Changing a nanobody against Trypanosoma TRM112

The target was the multifunctional methyltransferase subunit TRM112 from Trypanosoma, a member of a family of small proteins that partner with methyltransferases. Its binding site combined helical surface with neighbouring loops.

Target sequence: MRLLTHNFLCCIQCQSFPLQLQATELEVLASEYNPEFIRTMLARMDYTYLVEAFNSLRSQKQDQVDAGNVLPEKLEDVDLSDDSRDLKAVHYAIQDVAIREGALRCPQCKREYPIREFIPDMIAAEH

The binder was a nanobody of 122 residues, numbered here sequentially along the chain rather than by an antibody scheme.

Starting design: QVQLQESGGGLVQAGGSLRLSCAASGSNFVIPLWGWYRQAPGKEREFVATIRPSGSTEYADSVKGRFTISRDNAKNTVYLQMNSLKPEDTAVYYCAVDVISIDLDTEYSDYWGQGTQVTVSS

On the target, the helices presented Leu4, Thr5, Phe8, Phe37, Met41 and Arg44, while the loops supplied Arg2, Gln15, Phe17 and a stretch from Phe118 to Met122. All structures and outcomes here were computed, and none was confirmed by experiment. Each variant was made from the working design, the best so far, and compared with it.

The first variant was P32D/I100P. Binder Pro32 in CDR1 had rested against target Phe8 and Arg44, and Ile100 in CDR3 against target Leu4, Phe8 and Met41. With these changes, the predicted association with the target deteriorated sharply. No reliable pose emerged, so there were no new contacts to read. A charge beside an aromatic ring and a proline constraining CDR3 were both plausible causes.

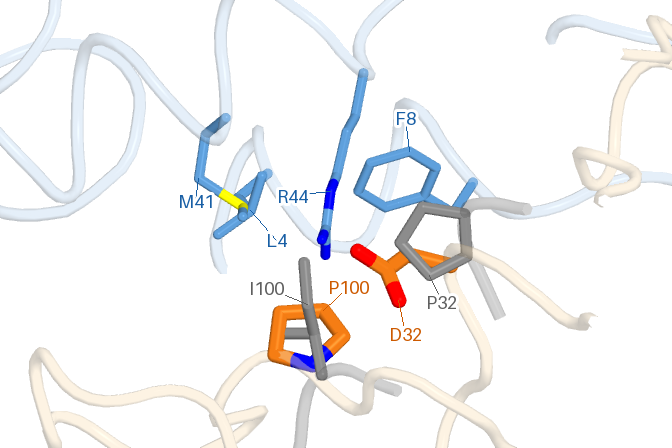
The I100P and P32D changes near target Leu4, Phe8, Met41 and Arg44, with old side chains in gray, new ones in orange and target residues in blue. These views use one predicted model apiece and draw its polar contacts as dashes; the discussion ignores those that don't recur across predictions.

Next came S54L/L104W. Binder Ser54 in CDR2 had touched target Phe17, while Leu104 in CDR3 lay against target Arg2 and Phe118 and hydrogen-bonded to Arg2 through its backbone. The pair rendered the modelled binder far less sticky toward the target. The complex could not be placed with confidence. Both replacements were larger, so crowding at either position may have been responsible.

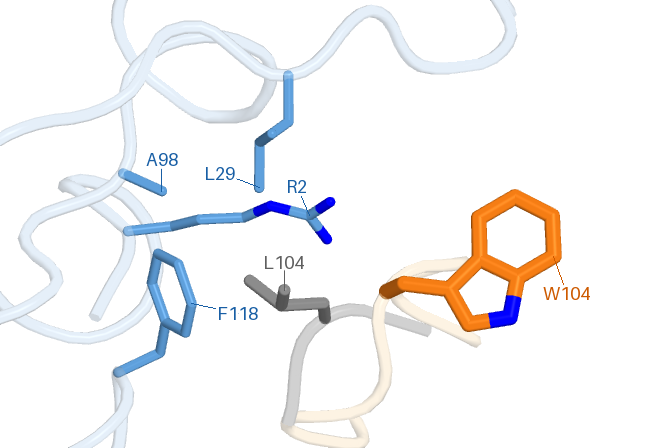
L104W, with the variant laid onto the earlier design's pose, beside target Arg2, Leu29, Ala98 and Phe118.

In V30A/E107V, binder Val30 in CDR1 had sat against target Phe8 and Leu9, whereas Glu107 in CDR3 had no consistent contact. Together the changes raised predicted affinity, and the variant became the working design. Ala30 only grazed the same residues, and Val107 still made no lasting contact. In the binder's framework, Arg71 gained a backbone hydrogen bond to target Gln15, while Asn73 lost a hydrogen bond to it. Binder Ile100 also left target Met41, and Ile102 left target Pro120. A smaller residue at 30 may have let the binder settle differently, but the contacts did not clearly explain the gain.

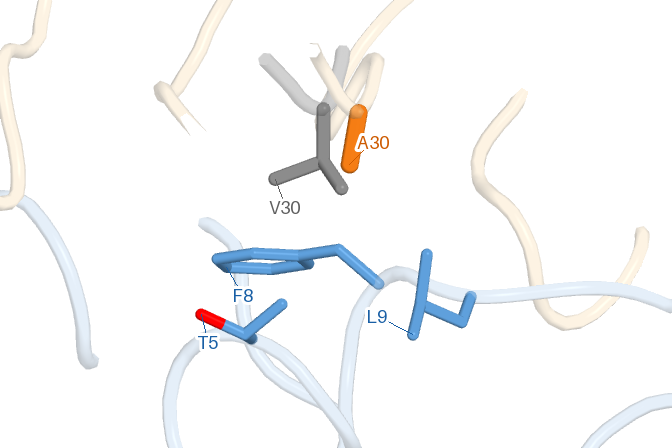
V30A beside target Thr5, Phe8 and Leu9.

A30L/L104P replaced the binder's lightly touching Ala30 and the Leu104 that lay against target Arg2 and Phe118. The predicted outcome was a strongly destabilized complex. Leu30 reached target Thr5 and Leu9. Pro104 retained a backbone hydrogen bond with Arg2, but its ring met target Ile119 in place of leucine's partners. The binder's framework also lost links to target Cys11, Ile12 and Gln15. Bulk at 30 may have displaced the framework, and proline probably filled the space at 104 poorly.

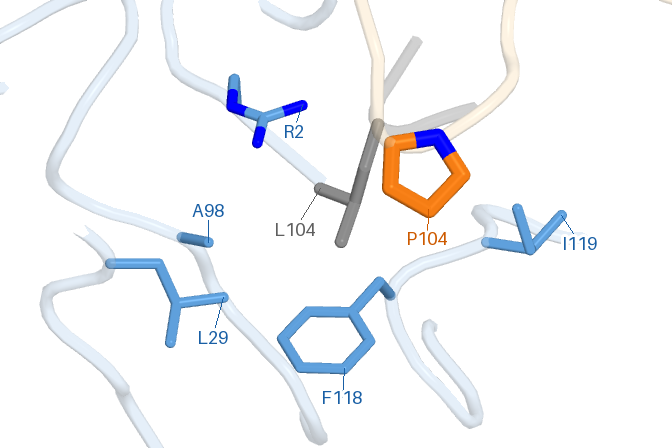
L104P among target Arg2, Leu29, Ala98, Phe118 and Ile119.

D98E/I102L made two conservative changes in CDR3. Binder Asp98 had formed a salt bridge with target Arg44, and Ile102 by then touched target Thr5. For this variant, computed binding improved, and it became the working design. Glu98 kept the salt bridge, while Leu102 lay against target Pro120 and Met122. Binder Asn73 gained a backbone hydrogen bond to target Gln15 and Thr106 met target Arg2, although Tyr108 lost a hydrogen bond to Arg44. Leucine branches farther from the backbone than isoleucine, which may have suited that nonpolar loop, and glutamate's longer reach may have eased the salt bridge. Neither change was tested alone.

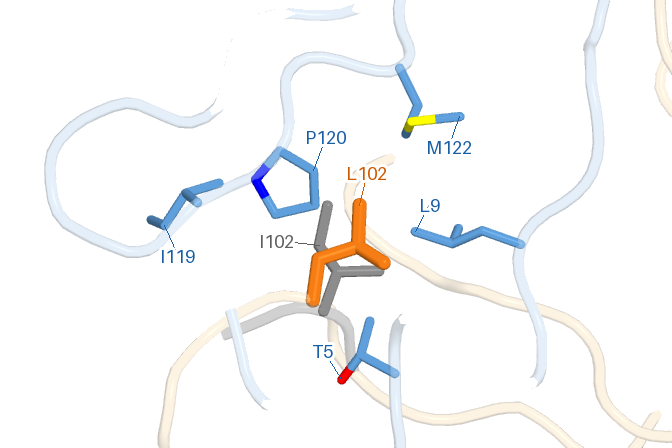
I102L near target Thr5, Leu9, Ile119, Pro120 and Met122.

D103F/Y108W also lay in CDR3, where binder Asp103 had only brushed target Ile119 and Tyr108 had covered target Phe37 and Met41. Once these changes were introduced, the modelled interaction weakened greatly. Phe103 made fuller contact with Ile119, and Trp108 met target Phe8, Met41 and Arg44 but no longer Phe37. Binder Ala30 lost the contact it had by then with Phe8, and Asn73 lost its backbone bond to target Gln15. The larger rings may have shifted the binder, so that added local contact came at a cost elsewhere.

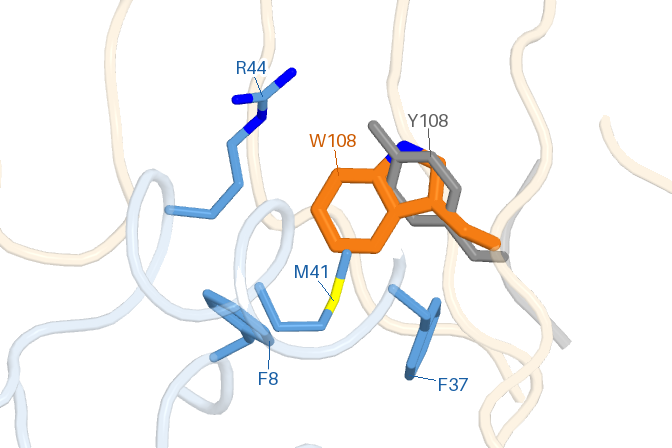
Y108W among target Phe8, Phe37, Met41 and Arg44.

In I31V/I100L, binder Ile31 in CDR1 had skimmed target Phe8, and Ile100 had rested on target Leu4. With this pair, the predicted association seemed to hold, and the working design stayed as it was. Val31 remained marginal, Leu100 touched both Leu4 and Phe8, and binder Asn73 lost its backbone bond to target Gln15. This greasy patch apparently accepted either isomer at 100.

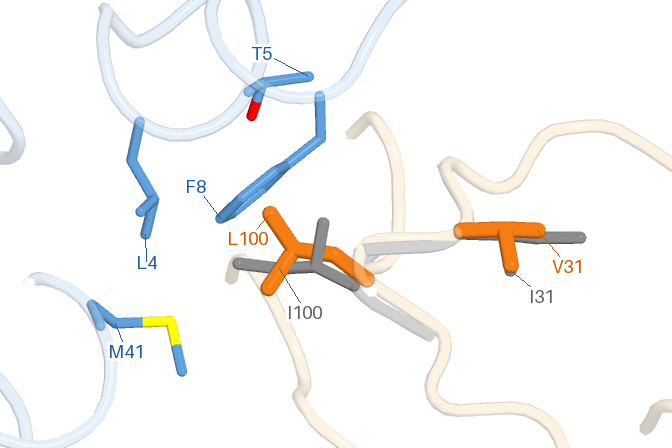
I100L and I31V near target Leu4, Thr5, Phe8 and Met41.

R52K/L104I followed. Binder Arg52 in CDR2 had hydrogen-bonded to the backbone of target Arg44, close to that residue's like charge, and Leu104 still engaged target Arg2 and Phe118. The changes left the modelled binder about as sticky as before and were not carried forward. Lys52 bonded to the backbone of target Ala43 and leaned on Arg44. Ile104 kept leucine's contacts and added target Leu29, while binder Thr106 gained a hydrogen bond to Arg2. Each replacement preserved the original chemistry, which probably explained the tolerance.

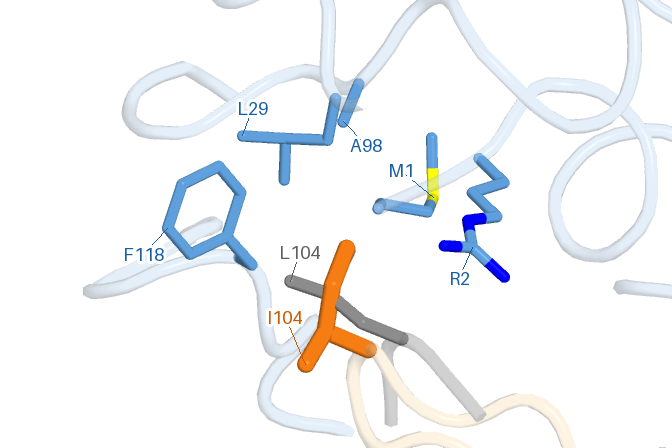
L104I among target Met1, Arg2, Leu29, Ala98 and Phe118.

S101I/L104R changed binder Ser101, a CDR3 residue in faint contact with target Thr5, along with Leu104 beside target Arg2 and Phe118. This lowered predicted affinity by a wide margin. Ile101 found no regular partner. Arg104 kept the backbone bond and the Phe118 contact but no longer nestled against Arg2. Binder Thr106 traded close packing with Arg2 for a hydrogen bond, and Arg52 lost its bond to target Arg44. A positive charge beside the target's own arginine was a likely liability.

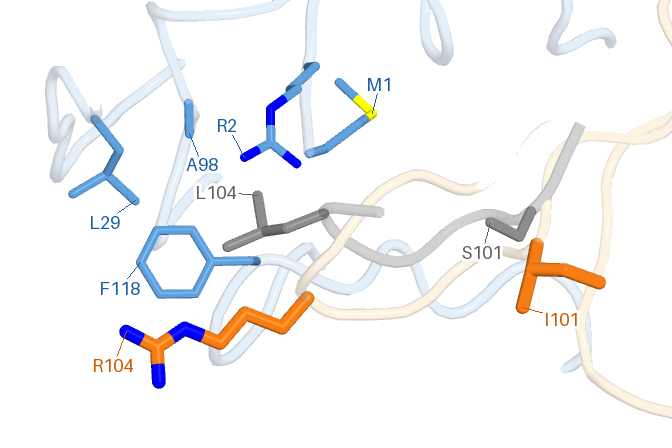
L104R and S101I, shown with target Met1, Arg2, Leu29, Ala98 and Phe118.

A30R/L104D put charges in place of binder Ala30, which touched target Phe8, and Leu104, with its Arg2 and Phe118 contacts. The computed outcome was a far less stable complex, with no dependable pose. Aspartate might in principle have paired with target Arg2, but it could not supply leucine's nonpolar surface. Arginine at 30 also brought bulk and charge to a hydrophobic spot, so either change could have been the cause.

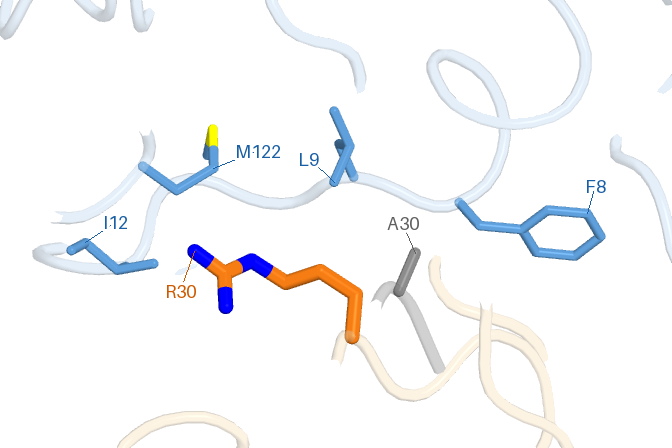
A30R near target Phe8, Leu9, Ile12 and Met122.

E98W/L104R replaced binder Glu98, the salt-bridge partner of target Arg44, and again the leucine next to target Arg2 and Phe118. For this variant, predicted binding deteriorated severely. Trp98 spread over target Phe8, Met41 and Arg44 but could form no salt bridge, and Arg104 again lost the packing against Arg2. Binder Ile100 gained target Thr5, while Leu102 lost target Pro120 and Asn73 its backbone bond to target Gln15. A second large drop with L104R cast suspicion on that change, though losing the charge pair could also have mattered.

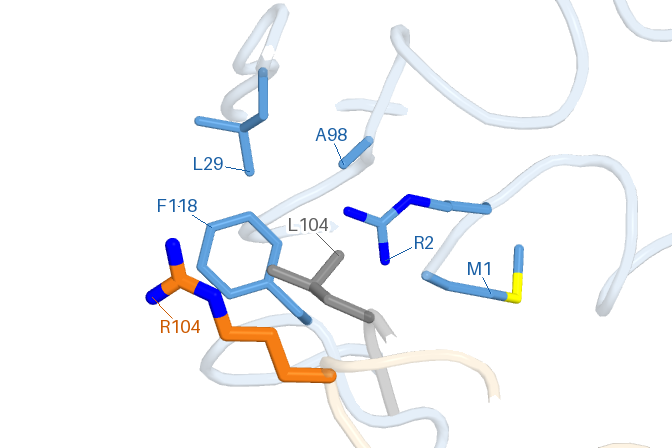
L104R among target Met1, Arg2, Leu29, Ala98 and Phe118.

In A30L/T106Y, binder Ala30 had touched target Phe8, and Thr106 in CDR3 had touched target Arg2. Once both were enlarged, the modelled interaction weakened markedly. Leu30 met target Thr5 and Phe8, and Tyr106 reached target Arg2, Leu4 and Phe37. Some other contacts formed too, but binder Leu104 lost both its hydrogen bond and its packing with Arg2, and Leu102 lost target Pro120. The tyrosine may have pried that part of CDR3 away, although leucine at 30 had also featured in an earlier large drop.

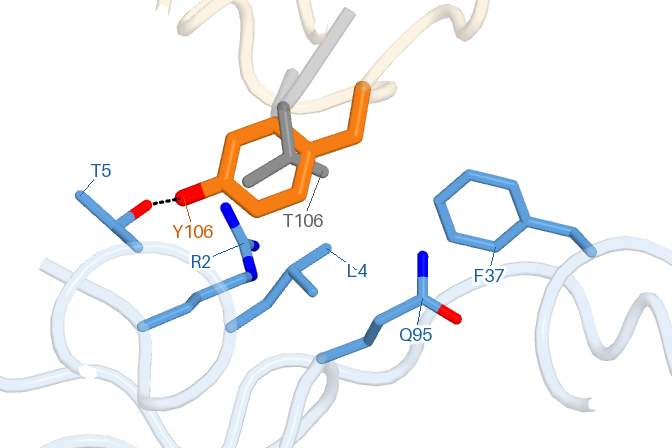
T106Y near target Arg2, Leu4, Thr5, Phe37 and Gln95.

P53S/Y108N altered binder Pro53 in CDR2, which lay against target Phe8 and Phe17, and Tyr108, which covered target Phe37 and Met41. With these changes, the predicted association fell steeply, and the binder had no trustworthy placement. Both swapped a ring for a small polar side chain, probably leaving hydrophobic target surface poorly covered.

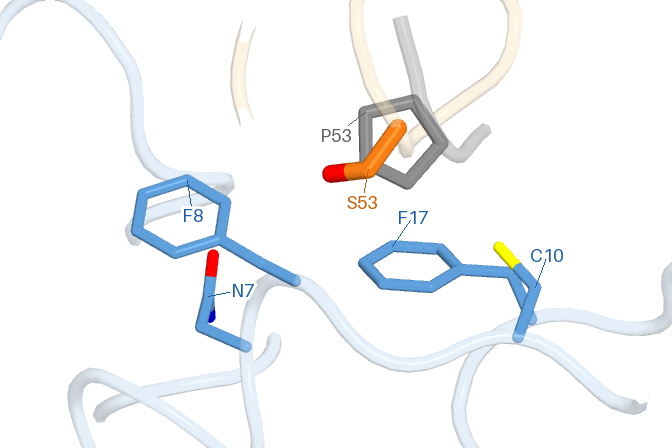
P53S near target Asn7, Phe8, Cys10 and Phe17.

I100E/Y108G changed binder Ile100, against target Leu4, together with Tyr108, against target Phe37 and Met41. The pair made the modelled binder much less sticky, and its position was uncertain. Glutamate would have brought charge to a patch that had accepted isoleucine and leucine, while glycine removed the aromatic side chain entirely.

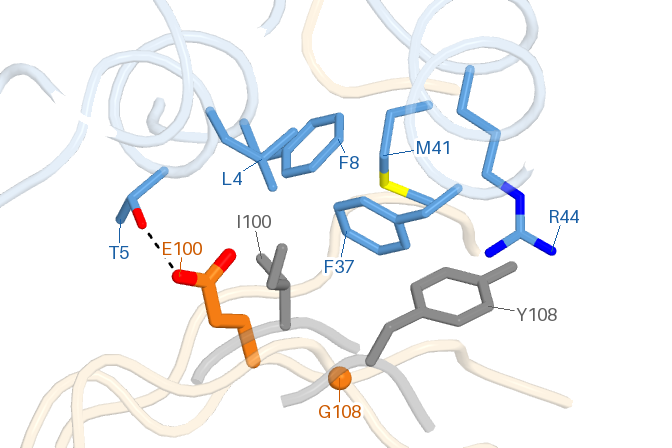
I100E and Y108G near target Leu4, Thr5, Phe8, Phe37, Met41 and Arg44.

In E98R/S101R, binder Glu98 had paired with target Arg44, and Ser101 had just reached target Thr5. These changes cut predicted affinity drastically and yielded no convincing pose. Reversing the charge at 98 likely turned attraction into repulsion, and arginine at 101 added more bulk and positive charge.

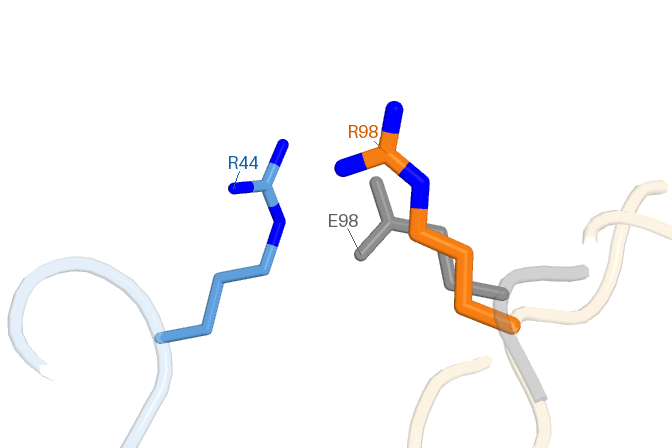
E98R beside target Arg44.

The best design overall carried V30A/D98E/I102L/E107V. Its predicted binding was far better than that of the starting design, and its interface was modelled with confidence.

Final design: QVQLQESGGGLVQAGGSLRLSCAASGSNFAIPLWGWYRQAPGKEREFVATIRPSGSTEYADSVKGRFTISRDNAKNTVYLQMNSLKPEDTAVYYCAVEVISLDLDTVYSDYWGQGTQVTVSS

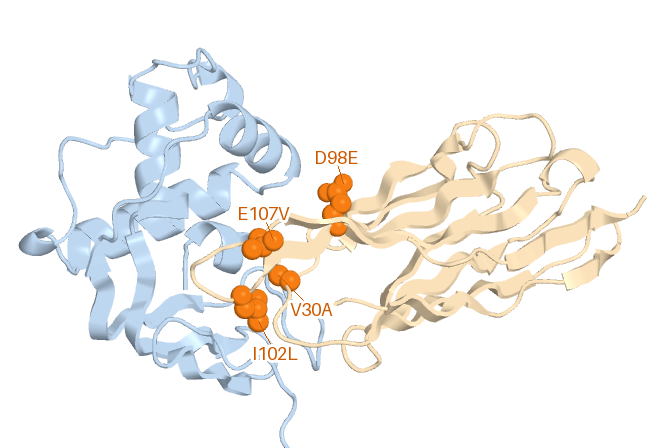
The whole final complex, with the target in pale blue, the binder in pale orange and the side chains that differ from the start as orange spheres.

Because changes always came in pairs, the lessons for single positions remained inferences. The predictions favored a binder that covered the target's hydrophobic patches with closely fitting side chains. In CDR3, that meant isoleucine or leucine at 100 against target Leu4, leucine at 102 against target Pro120 and Met122, and tyrosine at 108 over target Phe37 and Met41. Position 104 suited leucine or isoleucine against target Phe118 and Arg2, with a backbone hydrogen bond to the latter and a compact Thr106 nearby.

Around target Phe8 and Phe17, the predictions favored a small residue at binder position 30 and retention of Pro32, Pro53 and Ser54. Target Arg44 called for an acidic partner at 98, glutamate in the best design, with binder Arg52 or Lys52 bonding to the nearby target backbone. Framework residues Arg71, Asn73 and Ala74 completed the interface along target Cys11, Ile12 and Gln15. The predictions argued against bulk at binder positions 30, 101 and 106, charge or proline at 100 and 104, tryptophan at 104, loss of the acid at 98, and both larger and smaller replacements for Tyr108.